Side-chain swaps in a nanobody against a Lysobacter DUF1508 protein

The target was a DUF1508 domain-containing protein from Lysobacter: MQAIPDYPRQFILSTDTRNRWRWFLFDDGMKPVARAFTTYRTYDACIEGIRQAVGIAQGAAVWDAELQRWDEQALARE

The starting nanobody, numbered sequentially rather than by an antibody scheme: QVQLQESGGGLVQAGGSLRLSCAASGSISDGSFMGWYRQAPGKQREFVAISLENLRLYAGSVKGRFTISRDNAKNTVYLQMNSLEPEDTAVYYCNVFQDGVKYWGQGTQVTVSA

Predicted complex (target, then binder):
Amino acid sequence: MQAIPDYPRQFILSTDTRNRWRWFLFDDGMKPVARAFTTYRTYDACIEGIRQAVGIAQGAAVWDAELQRWDEQALARE
Amino acid sequence: QVQLQESGGGLVQAGGSLRLSCAASGSISDGSFMGWYRQAPGKQREFVAISLENLRLYAGSVKGRFTISRDNAKNTVYLQMNSLEPEDTAVYYCNVFQDGVKYWGQGTQVTVSA
């Protein structure tokens, strides 16, 4: 399998050994950040999965299931 | 807790080959990233290669010369380095990323003489 051309922040899509698609998200140092929860039958379905994840993640709330409460400052804390 | 130990570094003439190994203590899942980074004197650590399941990714500078491989039964990742150039001189670090935690080895020196 070939070298990627550069390493900006990027989604990398590939098929597993069962020919199902999944994605991985890498930062600009090629460190992993996130990955698909499931696999997809087609490339286009995998792309749509990325689109939905990005759209849903924008503005998503944080629920602490152990304390059973919303953590409204979680993503704002430094 | 995972501990990593690199081996296989050394001095080699340009055009030569080396094979690096990194053995992990502790449990490493098949879904973990295992890989190699390197740091030359006065430079930041840079990506060399990553292995995850059947996925293999390489920095452009090592394309076609280096091959990463992984033996999950032995919790070991390898880097076969061929056609070495002086610019490959660096400390090579093994890395595992598992469960949101990055584990680093102590590094192994690779020196490529002209």

All structures and binding effects here were predicted by computer, not measured.

The first mutant combined L52->K, E53->M and Y58->F in the binder's CDR2. L52 had rested against target F24, E53 had formed salt bridges with target R22 and R35, and Y58 had no consistent contact. The prediction was a much worse binder than the baseline, the best design so far. No reliable pose emerged. Removing an acid and adding a base near the target's arginines probably hurt, though the swaps could not be separated.

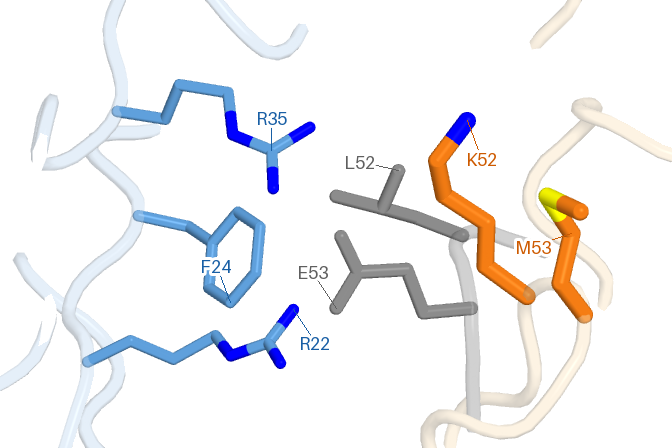
E53->M and L52->K beside target R22, F24 and R35, with old side chains gray, new ones orange and target residues blue. Dashes in these pictures mark polar contacts in a single prediction; the description keeps to bonds found in a majority of the models.

Next came L55->D and L57->F in CDR2, with K102->R in CDR3. L55 had touched target F24, L57 target I12 and F26, and K102 the like-charged target K31. The combination was predicted to hurt binding. Its pose was uncertain, but an acid beside an aromatic ring or extra bulk at binder position 57 could have been responsible.

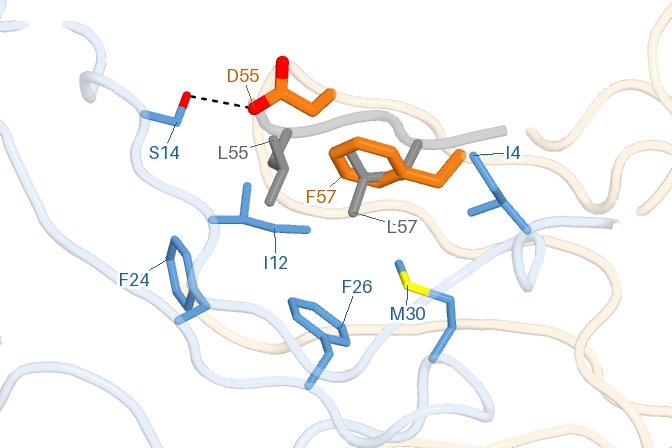
L57->F and L55->D near target I12, F24 and F26.

I50->P, Y58->F and F97->L were tried together. Binder I50 had grazed target F26 and M30, Y58 had no regular partner, and F97 in CDR3 had leaned on target P32. Introduced into the baseline, these swaps impaired predicted binding. The complex could not be placed reliably. Proline, which lacks a backbone NH, may have distorted CDR2.

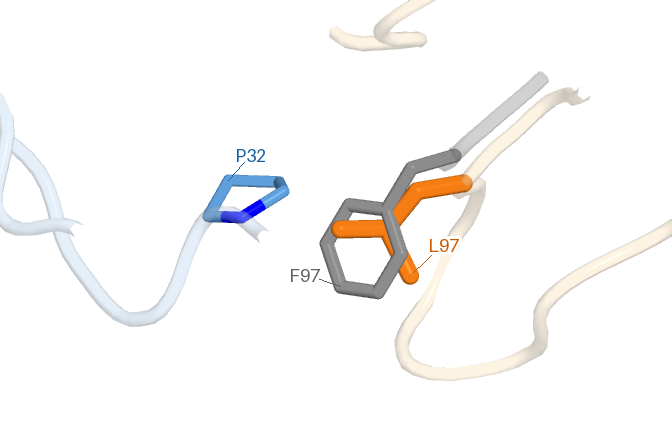
F97->L near target P32, with the mutant overlaid on the baseline pose.

Another mutant carried F33->A, L52->N and L57->P. Binder F33, in CDR1, had nestled against target F24, F26 and P32, while L52 met target F24 and L57 target I12 and F26. So edited, the binder was expected to bind far less strongly. No dependable pose was found, plausibly because so much nonpolar surface disappeared at once.

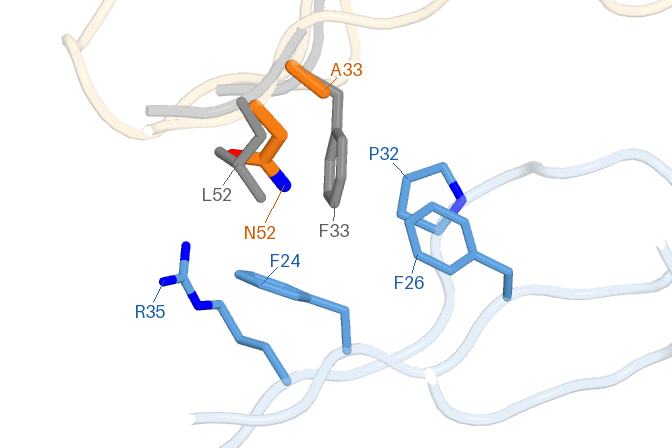
F33->A and L52->N near target F24, F26 and P32, overlaid on the baseline pose.

G31->Q, F33->L and L52->E followed. Binder G31, in CDR1, had only brushed target R35, whereas F33 had covered target F24, F26 and P32 and L52 had adjoined F24. The computed change in binding was a large decrease. The pose was unresolved; a smaller side chain and a new charge against the target's aromatic patch were both suspects.

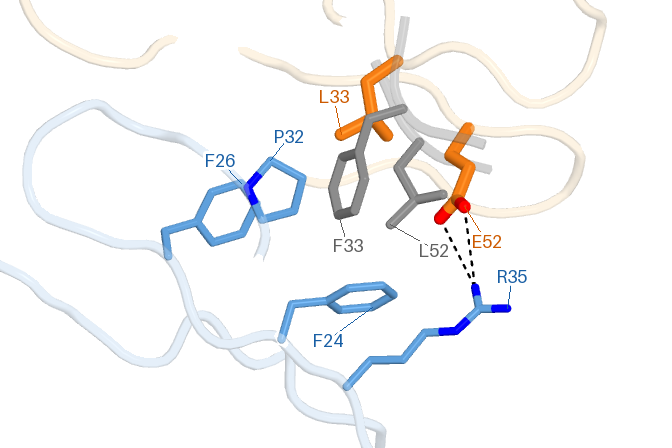
F33->L and L52->E near target F24, F26 and P32.

L52->K was then made alone, replacing a leucine that lay against target F24. The prediction was a worse binder. No trustworthy pose remained. Lysine probably suited neither the nonpolar ring nor the positive charge of nearby target R35.

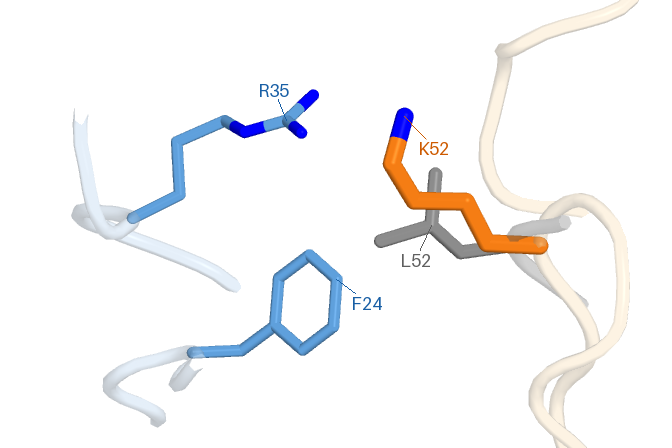
L52->K beside target F24 and R35.

L52->D put the opposite charge at the same contact with target F24. It was predicted to hurt binding. Again the pose was uncertain. Since both charges fared worse, the likely cost was burying a charged group where a hydrocarbon had been.

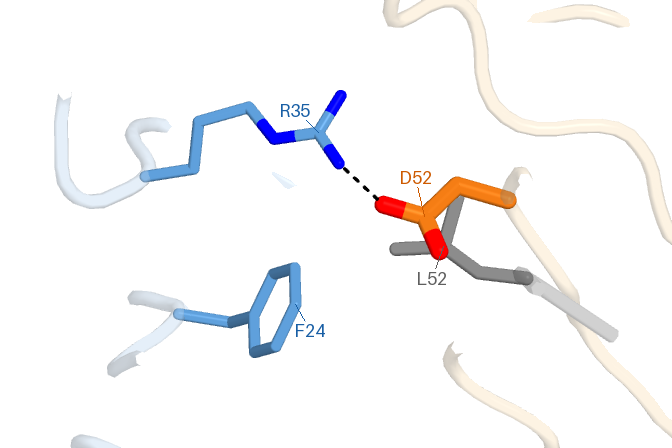
L52->D beside target F24 and R35.

G31->E gave a side chain to the binder glycine that skimmed target R35. Introduced alone, it had essentially no effect on predicted binding. The glutamate also just grazed R35, so the opposite charges apparently never formed a useful pair.

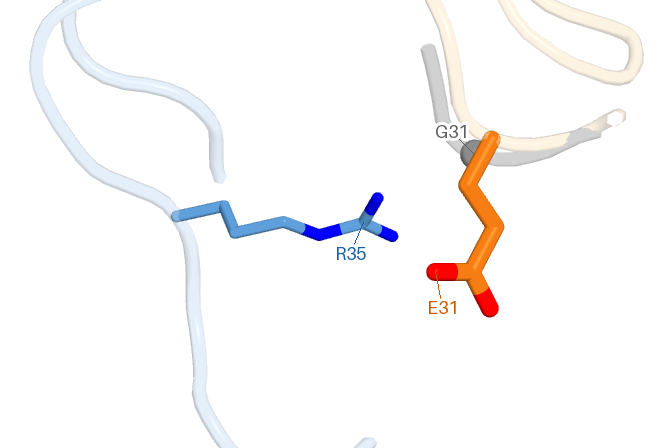
G31->E near target R35.

I50->V, E53->K and L55->F were combined in CDR2. I50 had lightly touched target F26 and M30, E53 had paired with target R22 and R35, and L55 had met target F24. With these swaps, the binder was expected to bind less strongly. No convincing pose appeared. Reversing a charge that faced the target's arginines was the most obvious candidate cause.

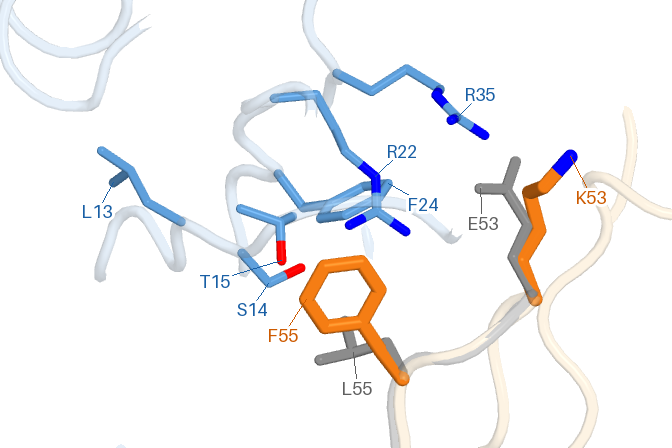
L55->F and E53->K near target R22, F24 and R35, overlaid on the baseline pose.

G31->Q was tested alone, at the binder's glancing contact with target R35. The computed change in binding was an increase, and this mutant became the baseline. Q31 made a backbone hydrogen bond to R35, although binder E53 lost its salt bridge to that arginine. Glutamine may have steadied the loop in a bonding position, but the contacts did not explain why glutamate had not done likewise.

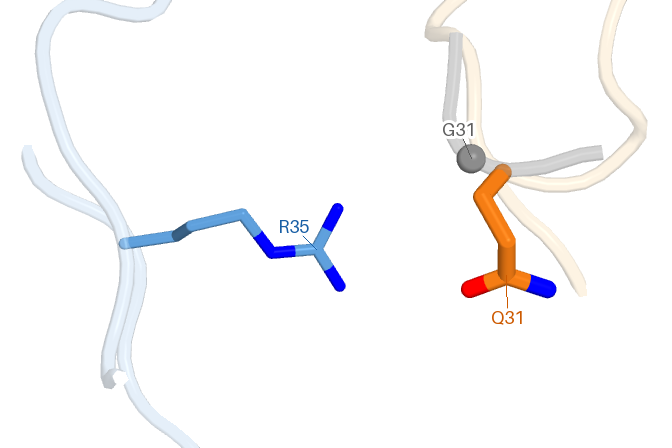
G31->Q near target R35.

L52->V shortened the binder side chain lying on target F24. The prediction was a better binder, and V52 joined Q31 in the baseline. Valine kept the F24 contact, binder I50 now reached target P32, and E53 regained its bridge to target R35, while binder F97 and K102 eased away from target K31. Unlike lysine or aspartate, valine stayed nonpolar, and its compact shape probably let neighbouring residues settle closer.

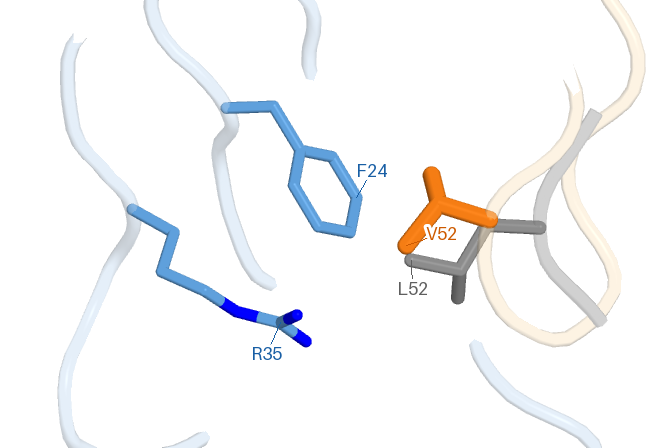
L52->V beside target F24 and R35.

R56->S changed a CDR2 arginine that had only a fleeting contact with target M1. It was predicted to hurt binding. Serine had no consistent partner. Elsewhere, binder framework Y37 lost its hydrogen bond to the target M30 backbone and its contact with target K31, and binder I50 left target P32. The effect therefore seemed indirect, perhaps a shift in how the binder sat.

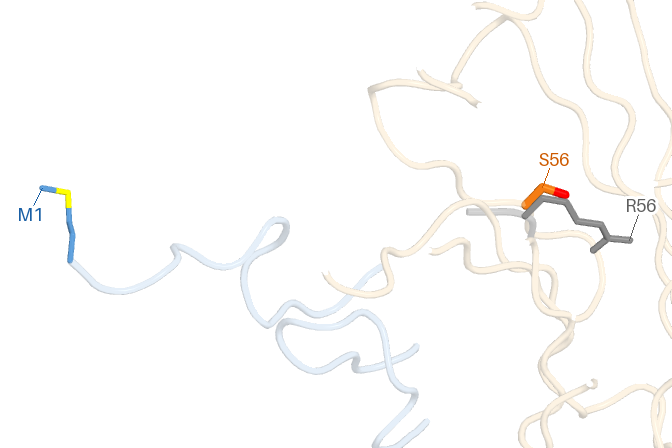
R56->S near target M1.

R56->K replaced the same arginine at the fringe of target M1. Introduced into the baseline, it had no appreciable effect on predicted binding. Lysine made no lasting contact either, but the neighbouring contacts survived, suggesting that length or positive charge mattered more here than touching the target. R56 was retained.

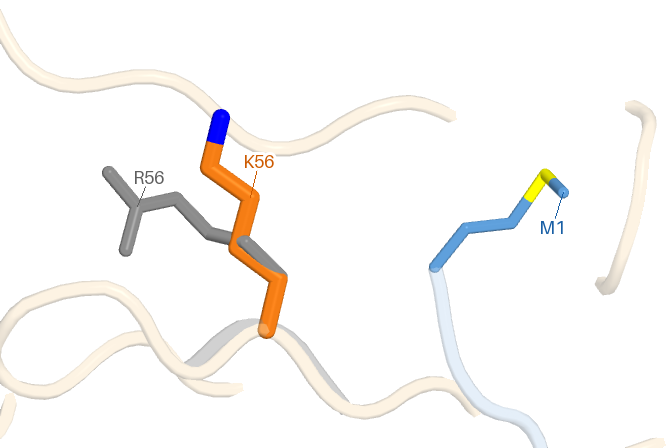
R56->K near target M1.

L57->M, Y58->A and K102->Y came next. Binder L57 had sat against target I12 and F26, Y58 by now shared a backbone hydrogen bond with target I4, and K102 only brushed target K31 and P32. This mutant was expected to bind less strongly. M57 kept I12 but traded F26 for target M30, A58 lost its contact, and binder Y37 and W104 let go of K31. Y102 lay against K31 and hydrogen-bonded to the P32 backbone, but the CDR2 losses probably outweighed that.

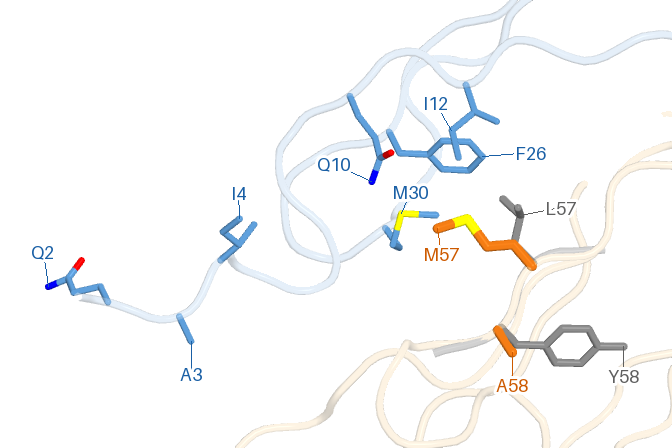
L57->M and Y58->A near target I4, I12, F26 and M30.

I50->L rearranged the branching of a binder side chain touching target F26 and P32. The computed change in binding was negligible, and I50 stayed. Leucine held F26 but not P32, and binder Y37 and W104 lost contact with target K31, so those contacts seemed dispensable here.

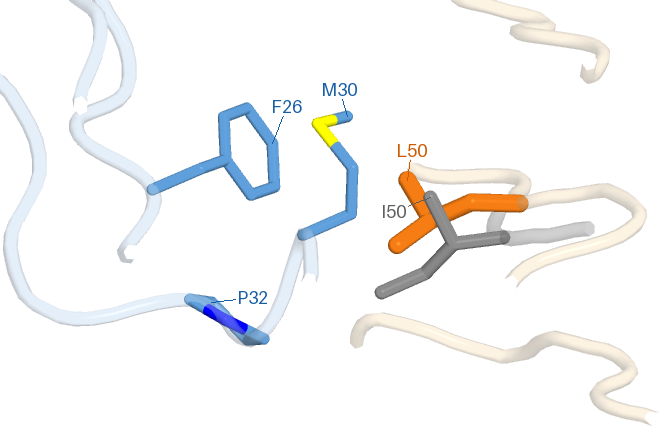
I50->L near target F26, M30 and P32.

N54->R, L55->G and R56->K altered consecutive CDR2 residues. N54 had hydrogen-bonded to target R22 and the T15 backbone while touching target D16. L55 had rested on target F24, and R56 had skimmed target M1. The prediction was a much worse binder. No reliable pose was obtained. Because R56->K alone had been neutral, losing the asparagine's hydrogen bonds, the leucine's packing, or both was the likelier cause.

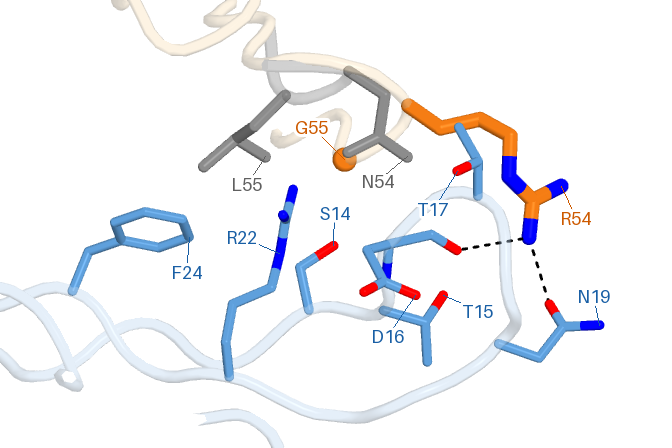
N54->R and L55->G near target T15, D16, R22 and F24.

N95->Y, F97->L and K102->D were made in CDR3. N95 had no stable partner, F97 had lain on target P32, and K102 had hovered near target K31 and P32. The set was predicted to help binding and became the baseline. Y95 pressed against K31 and P32, L97 kept the P32 contact, and D102 formed a salt bridge with K31. Added packing and a complementary charge plausibly both contributed, though no swap was isolated.

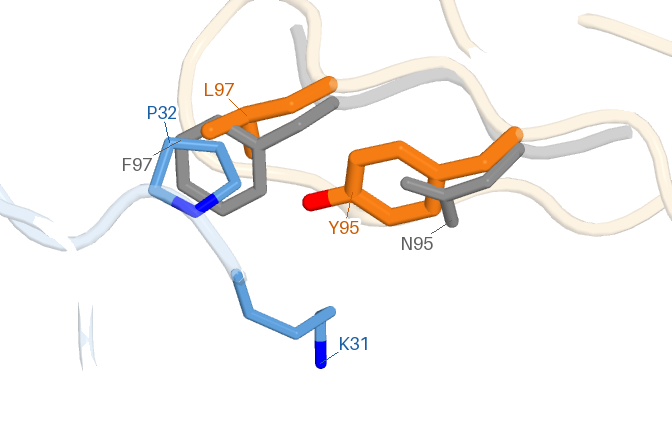
N95->Y and F97->L near target K31 and P32.

The best design carried G31->Q, L52->V, N95->Y, F97->L and K102->D. It was predicted to bind far better than the starting nanobody, with moderate confidence in the modelled interface.

Its sequence was: QVQLQESGGGLVQAGGSLRLSCAASGSISDQSFMGWYRQAPGKQREFVAISVENLRLYAGSVKGRFTISRDNAKNTVYLQMNSLEPEDTAVYYCYVLQDGVDYWGQGTQVTVSA

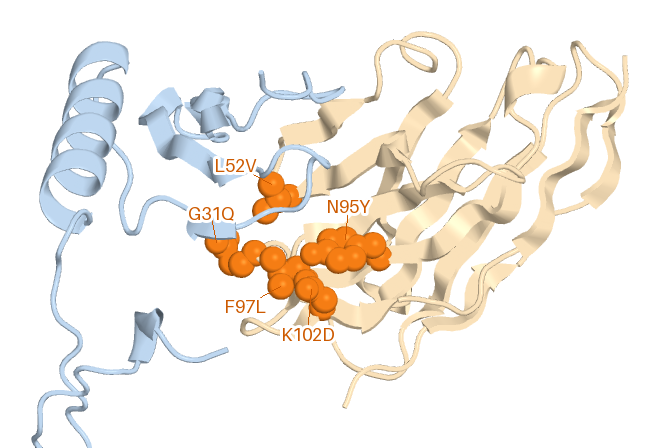
The whole final complex, with the target pale blue, the binder pale orange and side chains differing from the start as orange spheres.

Overall, the predictions favored a nonpolar core over target I12, F24, F26 and P32, supplied by binder F33, I50, V52, L55 and L57. Position 52 did best with compact valine, while position 50 tolerated leucine. Around that core, the favored design set acids against the target's positive charges: E53 against R22 and R35, and D102 against K31. Binder Q31 and N54 added hydrogen bonds to target R35, R22 and the T15 backbone. Binder Y95 and L97 covered the target's loop at P32, framework Y37 and F47 held target M30, and position 56 preferred a long, basic side chain.

The predictions disfavored either charge at binder position 52 and serine at 56. On weaker evidence from combined swaps, they also argued against prolines in CDR2, removing the acid at 53, replacing N54, and shrinking F33 or L55.